# A minibinder against a universal stress protein

The target is a universal stress protein from Betaproteobacteria.

Target sequence: MFKHLLVPVDGSDVSKKSLKKVAELAKADGAAVTLVYVSDPMPPMVYSDSTMGYGISAKEHKSACEAYAKDVFKKANTALGVAIKAKALHIGNANLAEGILDGAKKAKADVIVMASHKRTGLKGILLGSETHEVIVHSKLPVLVLG

Starting binder sequence: MEKEKLKLEGIIPRKLNGKKIPFFLFNLTEKGKKKPVIFVVDENEAKELEKKYKEKLKELKKKKEKDLTLEDIFN

Backbone model:
Amino acid sequence: MFKHLLVPVDGSDVSKKSLKKVAELAKADGAAVTLVYVSDPMPPMVYSDSTMGYGISAKEHKSACEAYAKDVFKKANTALGVAIKAKALHIGNANLAEGILDGAKKAKADVIVMASHKRTGLKGILLGSETHEVIVHSKLPVLVLG
Amino acid sequence: MEKEKLKLEGIIPRKLNGKKIPFFLFNLTEKGKKKPVIFVVDENEAKELEKKYKEKLKELKKKKEKDLTLEDIFN
């Protein structure tokens, strides 16, 4: 089936639940897993002339994102379990969909696995805007976990 | 909108640890291009999707003499 899953993670409970399904799929297919975390671009900051500096430099923002990413990956690896040796990839200063697509290219994945919020029901199927953006611009199949 | 551009193309039954985890295969059509989307759902969501797409699934079963693979649908 698929041989290399690219799996965006964000540290949420939804992401954690989807990772249990990812582990089952990866075991069934003998697939490699790459976890990707995408940090938002640094917001504009205004530095005060007060006696105490207010604001965050680009270096401080990057360090905070890297520290948060390590925590996200640790939680994700716990949810995947010891049988899955996932690689971790942090994409900084990117739009989420663009970062996911970039991560898929860098990992040489053959499928992108997106967690979905519950939008399946009697009104039909609704894709989140980020999932839709990934699907439209992806050269790879997109697998949506419900 | 997005709902009208999603077309069900098939279903692939899968079992993982004795549980049914079917793949629902869709194409999203955007500006004349088809983009494959696979939905992996639990039993409750599978029942909702089967009800929603009842007539399309009947049509697909009548046309299918062999099980489709993912490569059959995405090639």

All structures and mutation effects described here are computed predictions, not measurements.

## The binder's strands and first helix

In the first trial, the binder mutation Leu25Ile is predicted to be neutral for binding. Neither side chain at this position on the second strand keeps in contact with the target, which may be why the swap matters little. The starting design remains the incumbent, the best design so far and the basis of the next trial.

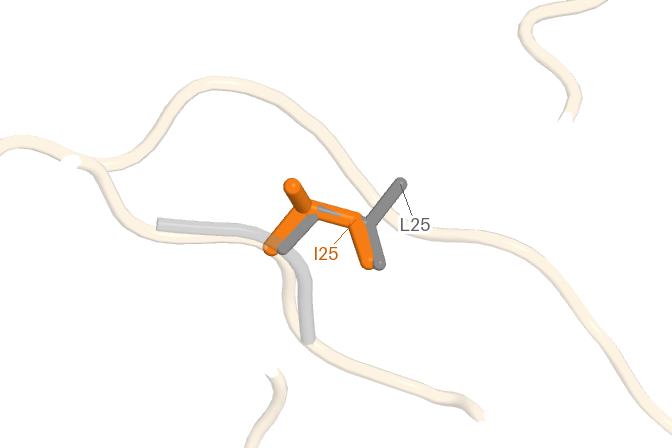
Leu25Ile, with the old side chain gray and the new one orange; target residues, blue in other close-ups, are too distant to be drawn. In every panel, a dashed line is a polar contact in that particular model; the text follows the consensus of the predictions, so the two can differ.

Glu45His/Glu48Leu makes no appreciable difference to predicted binding and is not kept. In the binder's first helix, His45 rests against target Lys118 and Ile125, where glutamate only grazed Lys118, while Leu48 skims target Gly121 and Gly124. The binder shifts, and its Leu70 gains packing as its Leu16 and Phe23 lose theirs, so the effects may cancel.

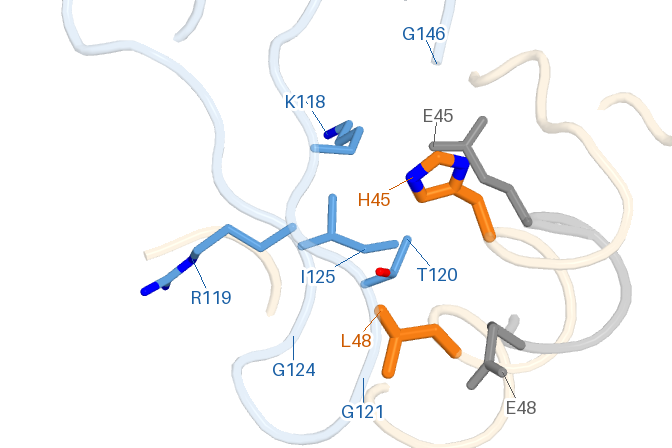
Glu45His/Glu48Leu near target Lys118, Gly121, Gly124 and Ile125.

The Leu6Lys/Pro36Leu variant is expected to bind far less tightly than the incumbent. Beforehand, Leu6 on the binder's first strand brushes target Leu127, and Pro36 on its third strand lies against target Pro141. The variant cannot be placed reliably on the target, so its contacts are unknown, and neither mutation can be singled out.

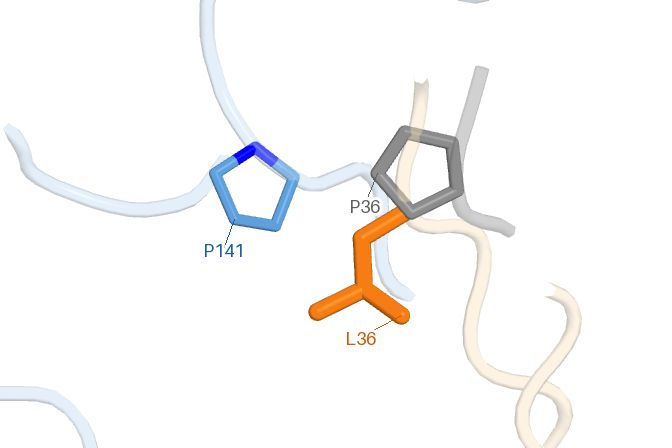
Pro36Leu beside target Pro141.

For Phe26Val/Ile38Met, the computed verdict is a large loss. Binder Phe26 has no lasting target contact, whereas Ile38 packs against target Phe2 and Leu143 and forms backbone hydrogen bonds with target Val142 and Val144, pairing strand with strand. No dependable binding mode emerges for the variant. Flexible methionine may support this pairing less well than β-branched isoleucine, or removing the ring at 26 may weaken the binder's fold.

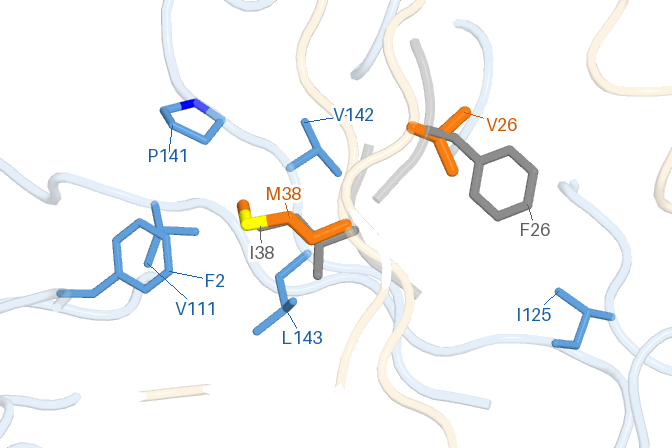
Phe26Val/Ile38Met, with target Phe2, Pro141, Val142 and Leu143.

The Ile38Arg/Phe39Ala change is predicted to hurt binding severely. It replaces both the isoleucine facing target Phe2 and Leu143 and the ring lying on target Leu127 and Val144, and the binder's position becomes uncertain. A charge among nonpolar groups and a cavity in place of a ring are both usually costly, and either could account for the loss.

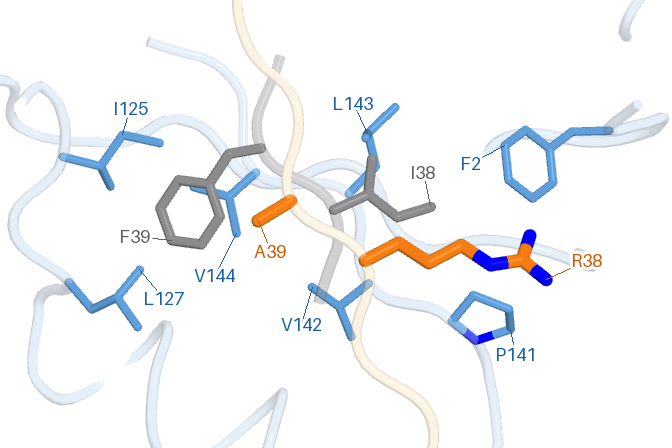
Ile38Arg/Phe39Ala, with target Phe2, Leu127, Leu143 and Val144.

## The binder loop facing target Leu25 and Asp29

Arg14Pro is a large predicted regression from the incumbent. Arg14, in a binder loop, forms a salt bridge with Asp29 on a target helix, while the proline variant finds no convincing placement. Proline cannot pair with the carboxylate and also restricts the backbone, so both lost charge and an altered loop shape may contribute.

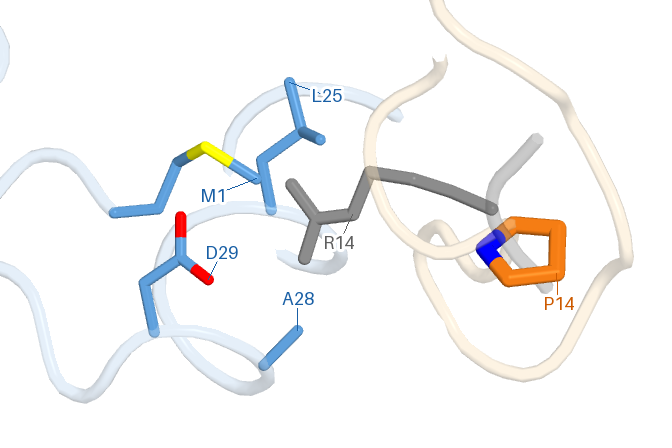
Arg14Pro laid onto the earlier design's pose, near target Met1, Leu25, Ala28 and Asp29.

The Leu16Trp variant is modelled as binding less tightly than the incumbent. Leucine and tryptophan at this loop position both lie against target Leu25, so the contacts do not explain the decline. The bulky indole finds no additional partner and may simply fit the helix surface less well.

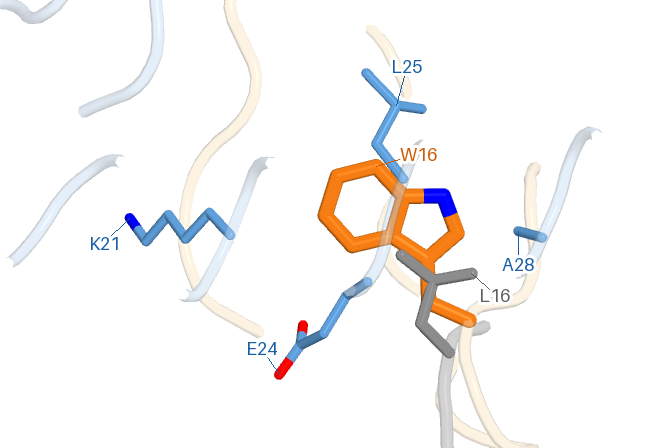
Leu16Trp beside target Lys21, Glu24, Leu25 and Ala28.

Arg14Tyr/Phe39Tyr comes out as a loss in predicted binding. Binder Tyr14 offers target Asp29 a hydrogen bond in place of the salt bridge. Binder Tyr39 keeps target Val144 but loses Leu127, and binder Phe23 also loses its packing. Weaker electrostatic attraction and a hydroxyl in a nonpolar patch are both plausible causes. The starting design is still the incumbent.

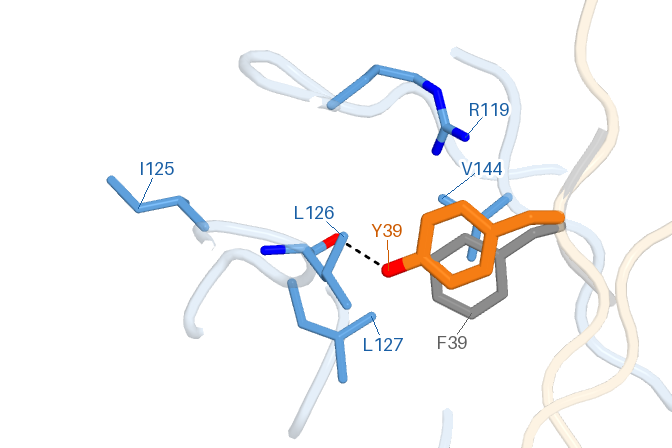
Phe39Tyr, with target Ile125, Leu127 and Val144.

## Around the target's C-terminal strand

The Val40Met/Glu55Lys change is predicted to help binding, and the variant becomes the incumbent. On the binder's third strand, Met40 retains valine's backbone hydrogen bonds to target Val144 and Gly146 and its packing against Leu145, though not against Leu143. Binder position 55, in the first helix, has no persistent target contact in either form. Binder Glu48 gains contact with target Gly121, but the contacts offer no clear reason for the gain.

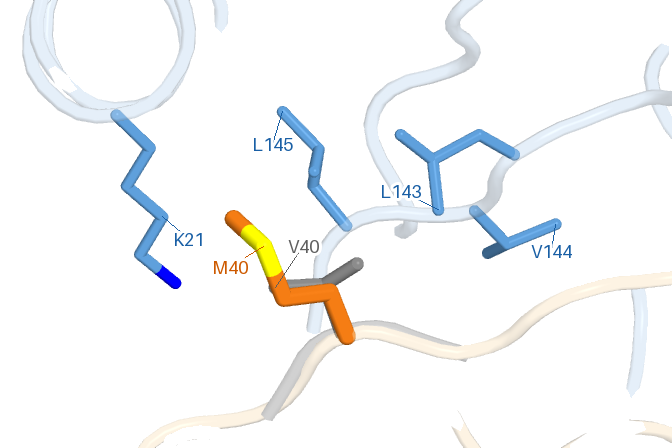
Val40Met near target Lys21, Leu143, Val144 and Leu145.

The reversal Met40Val is a step back from the incumbent in predicted binding. Because Lys55 stays, this trial isolates a benefit from methionine. Both residues make the same backbone bonds and touch target Leu145, so the difference may lie in how the longer, more pliable side chain fits that surface.

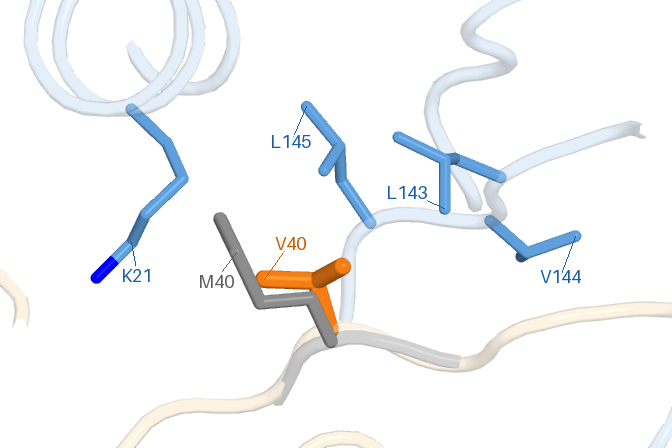
Met40Val near target Lys21, Leu143, Val144 and Leu145.

The Met40Val/Glu48Lys variant is expected to bind less tightly than the incumbent. Val40 again preserves the strand pairing, while Lys48 gives up glutamate's contact with target Gly121. The valine alone is already unfavorable, so all that can be said of the lysine is that it fails to compensate.

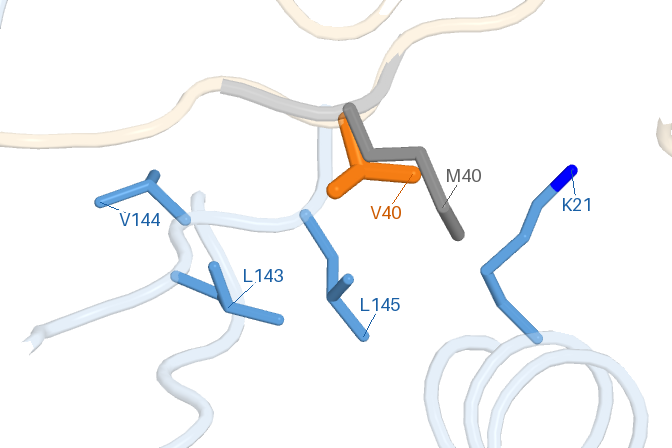
The Met40Val mutation of this pair, with target Lys21 and Leu143 to Leu145.

On Phe23Tyr/Glu45Asn, the computed verdict is neutral, and the incumbent stands. Tyr23, on the binder's second strand, holds on to target Leu143 but lets go of target Met1. Binder Asn45, like the glutamate before it, only grazes target Thr120. Elsewhere, new packing against target Thr120 and Leu122 may offset contacts lost by binder Leu6 and Leu70.

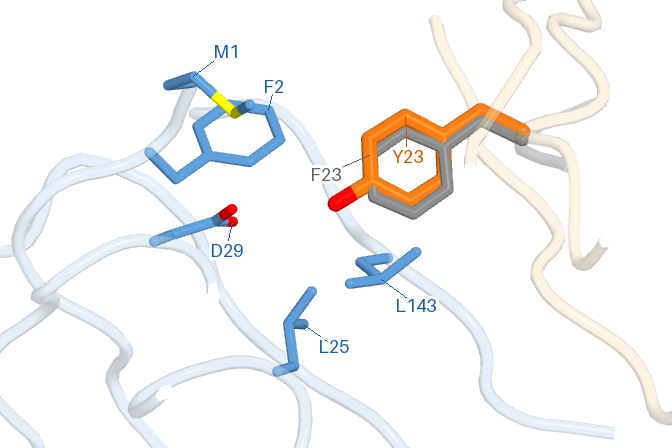
Phe23Tyr, with target Met1, Phe2, Leu25 and Leu143.

The Ile21Tyr/Pro36Lys change improves predicted binding, and both mutations are carried forward. In the outgoing incumbent, binder Pro36 makes only glancing contact with target Pro141 and Val142. Lys36 settles against Pro141 and adds a backbone hydrogen bond with Val142. Proline lacks an amide hydrogen, so replacing it plausibly lets the strand pairing extend, although the earlier Leu6Lys/Pro36Leu shows that its removal guarantees nothing. Binder Tyr21, in a loop, just reaches target Lys21 where isoleucine had no stable contact, and may share the credit.

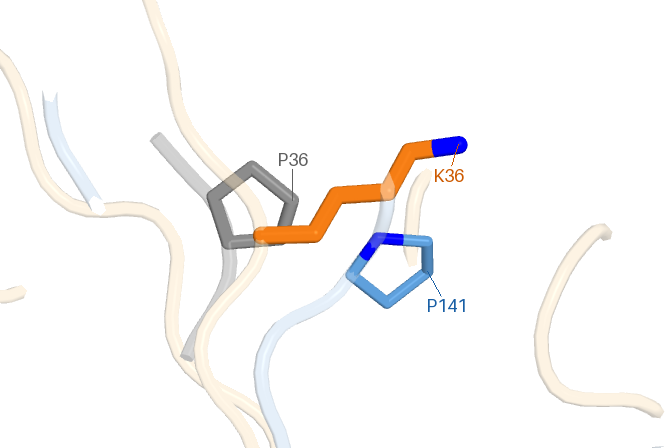
Pro36Lys beside target Pro141.

## The target loop around Ile125 and its surroundings

Arg14Leu/Glu45Asp falls far behind the incumbent in predicted binding. Binder Leu14 loses arginine's salt bridge to target Asp29 and its packing against target Met1. Binder Asp45 trades contact with target Leu122 for a hydrogen bond to Thr120. Every variant lacking Arg14 has fared worse, whereas earlier pairs altering position 45 were neutral, which makes the lost arginine the likelier cause.

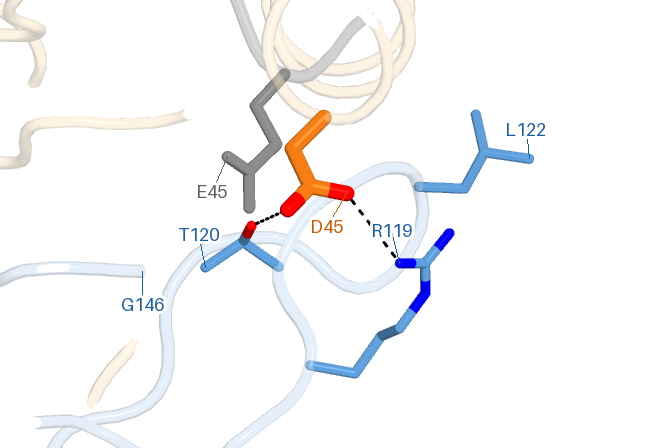
Glu45Asp near target Arg119, Thr120, Leu122 and Gly146.

The Glu48Trp variant is predicted to bind more tightly and becomes the incumbent. Where glutamate in the binder's first helix scarcely reaches target Lys123, tryptophan lies across Lys123, Gly124 and Ile125. A broad, flat indole probably suits the exposed glycine backbone and the aliphatic groups on either side. The binder also shifts, bringing its Leu70 onto target Ile135 and its Phe74 onto target Ile125, so some of the benefit may be indirect.

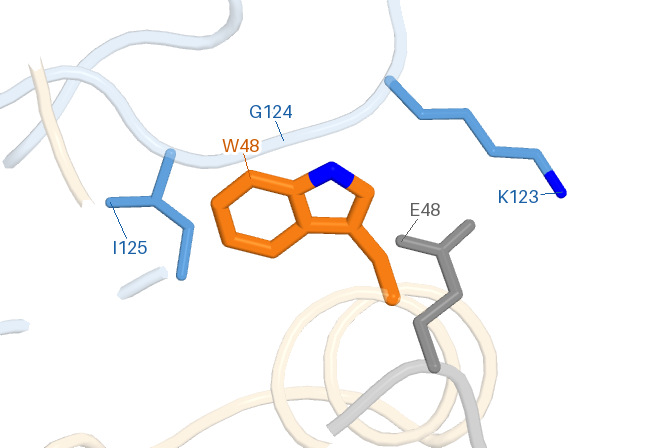
Glu48Trp with target Lys123, Gly124 and Ile125.

For Lys35Ile/Val37Phe, the prediction is a large loss. On the binder's third strand, Lys35 donates hydrogen bonds to the backbone of target Val136 and Ser138, at the end of a helix, where free carbonyls welcome a positive group. Ile35 offers only nonpolar contact. Phe37 reaches beyond valine's partner, target Ile135, to Leu127 and Val144, but the binder moves and its Lys36 loses the backbone bond to target Val142. Lost polar bonds, crowding by the ring, or both may outweigh the added packing.

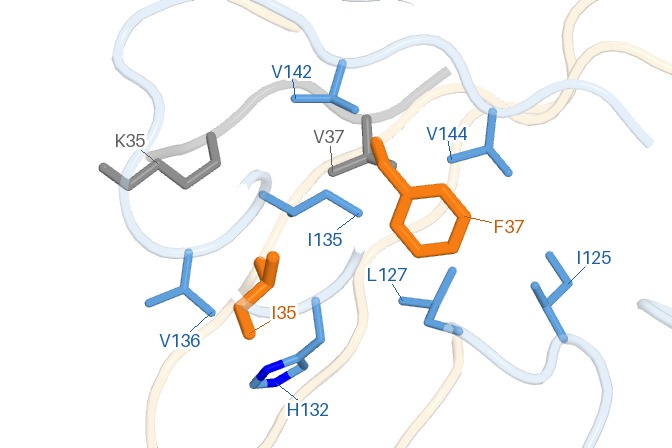
Lys35Ile/Val37Phe, with target Leu127, Ile135, Val136 and Val144.

The Leu16Phe/Phe39Thr change is expected to weaken binding greatly. Binder Phe39 spans target Ile125, Leu127 and Val144, of which the small, polar threonine retains only Ile125. Binder Phe16 meets target Glu24 and Ala28 instead of Leu25. The pose changes, and binder Lys36 and Ile38 lose contacts too. Poorer coverage of the hydrophobic patch is a reasonable explanation, but enlarging position 16 was already unfavorable with tryptophan, so both mutations may matter.

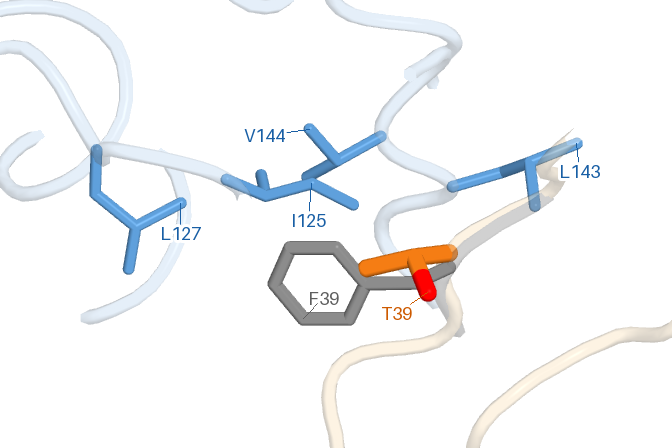
Phe39Thr, with target Ile125, Leu127, Leu143 and Val144.

Asn27Ile is a large regression in modelled binding. Neither residue at this position on the binder's second strand stays in touch with the target, so direct contacts do not explain it. The binder nevertheless repositions, and its Lys35 and Lys36 lose their hydrogen bonds to the backbone of target Val136 and Val142, respectively. An indirect effect through the binder's own sheet is possible.

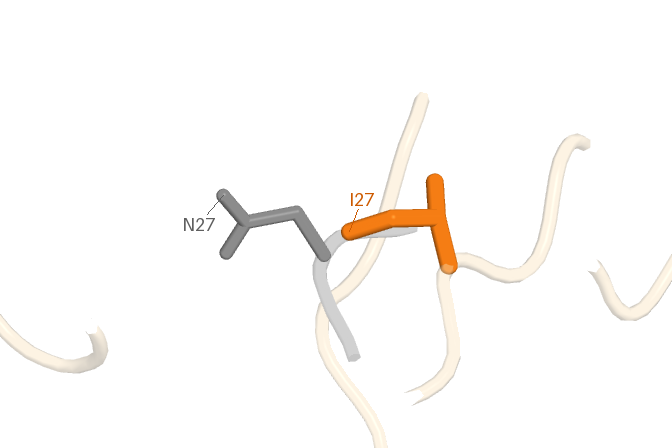
Asn27Ile, with no target residue near enough to be drawn.

## The interface as a whole

The best design carries Ile21Tyr/Pro36Lys/Val40Met/Glu48Trp/Glu55Lys. It is predicted to bind far better than the starting design, and its interface is modelled with confidence.

Final binder sequence: MEKEKLKLEGIIPRKLNGKKYPFFLFNLTEKGKKKKVIFMVDENEAKWLEKKYKKKLKELKKKKEKDLTLEDIFN

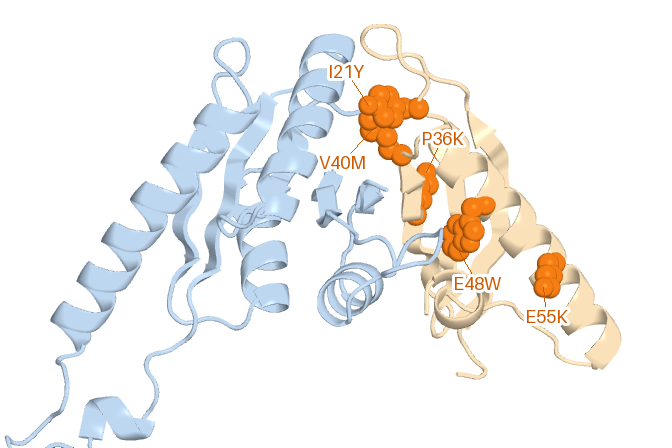
The whole final complex, with the target pale blue, the binder pale orange and the side chains that differ from the start as orange spheres.

The predictions favor a binder strand that pairs with the target backbone at Val142, Val144 and Gly146, through binder positions 36, 38 and 40. Along this strand, the favored design has lysine at 35 for the target's helix end, lysine rather than proline at 36, and a compact valine at 37 against target Ile135. Isoleucine at 38 covers target Phe2 and Leu143, phenylalanine at 39 covers target Ile125, Leu127 and Val144, and methionine at 40 meets target Leu145. Of these preferences, only methionine over valine is isolated by a single mutation; the rest are inferred from pairs.

Around the strand, the predictions favor arginine at binder position 14 to pair with target Asp29, leucine at 16 against target Leu25, and tryptophan at 48 across the target loop from Lys123 to Ile125. They argue against removing that salt bridge, placing aromatic bulk at 16 or 37, putting charged, polar or small residues at 38 and 39, and exchanging binder Asn27 for isoleucine. Added packing appears most useful when the strand pairing and the salt bridge survive it.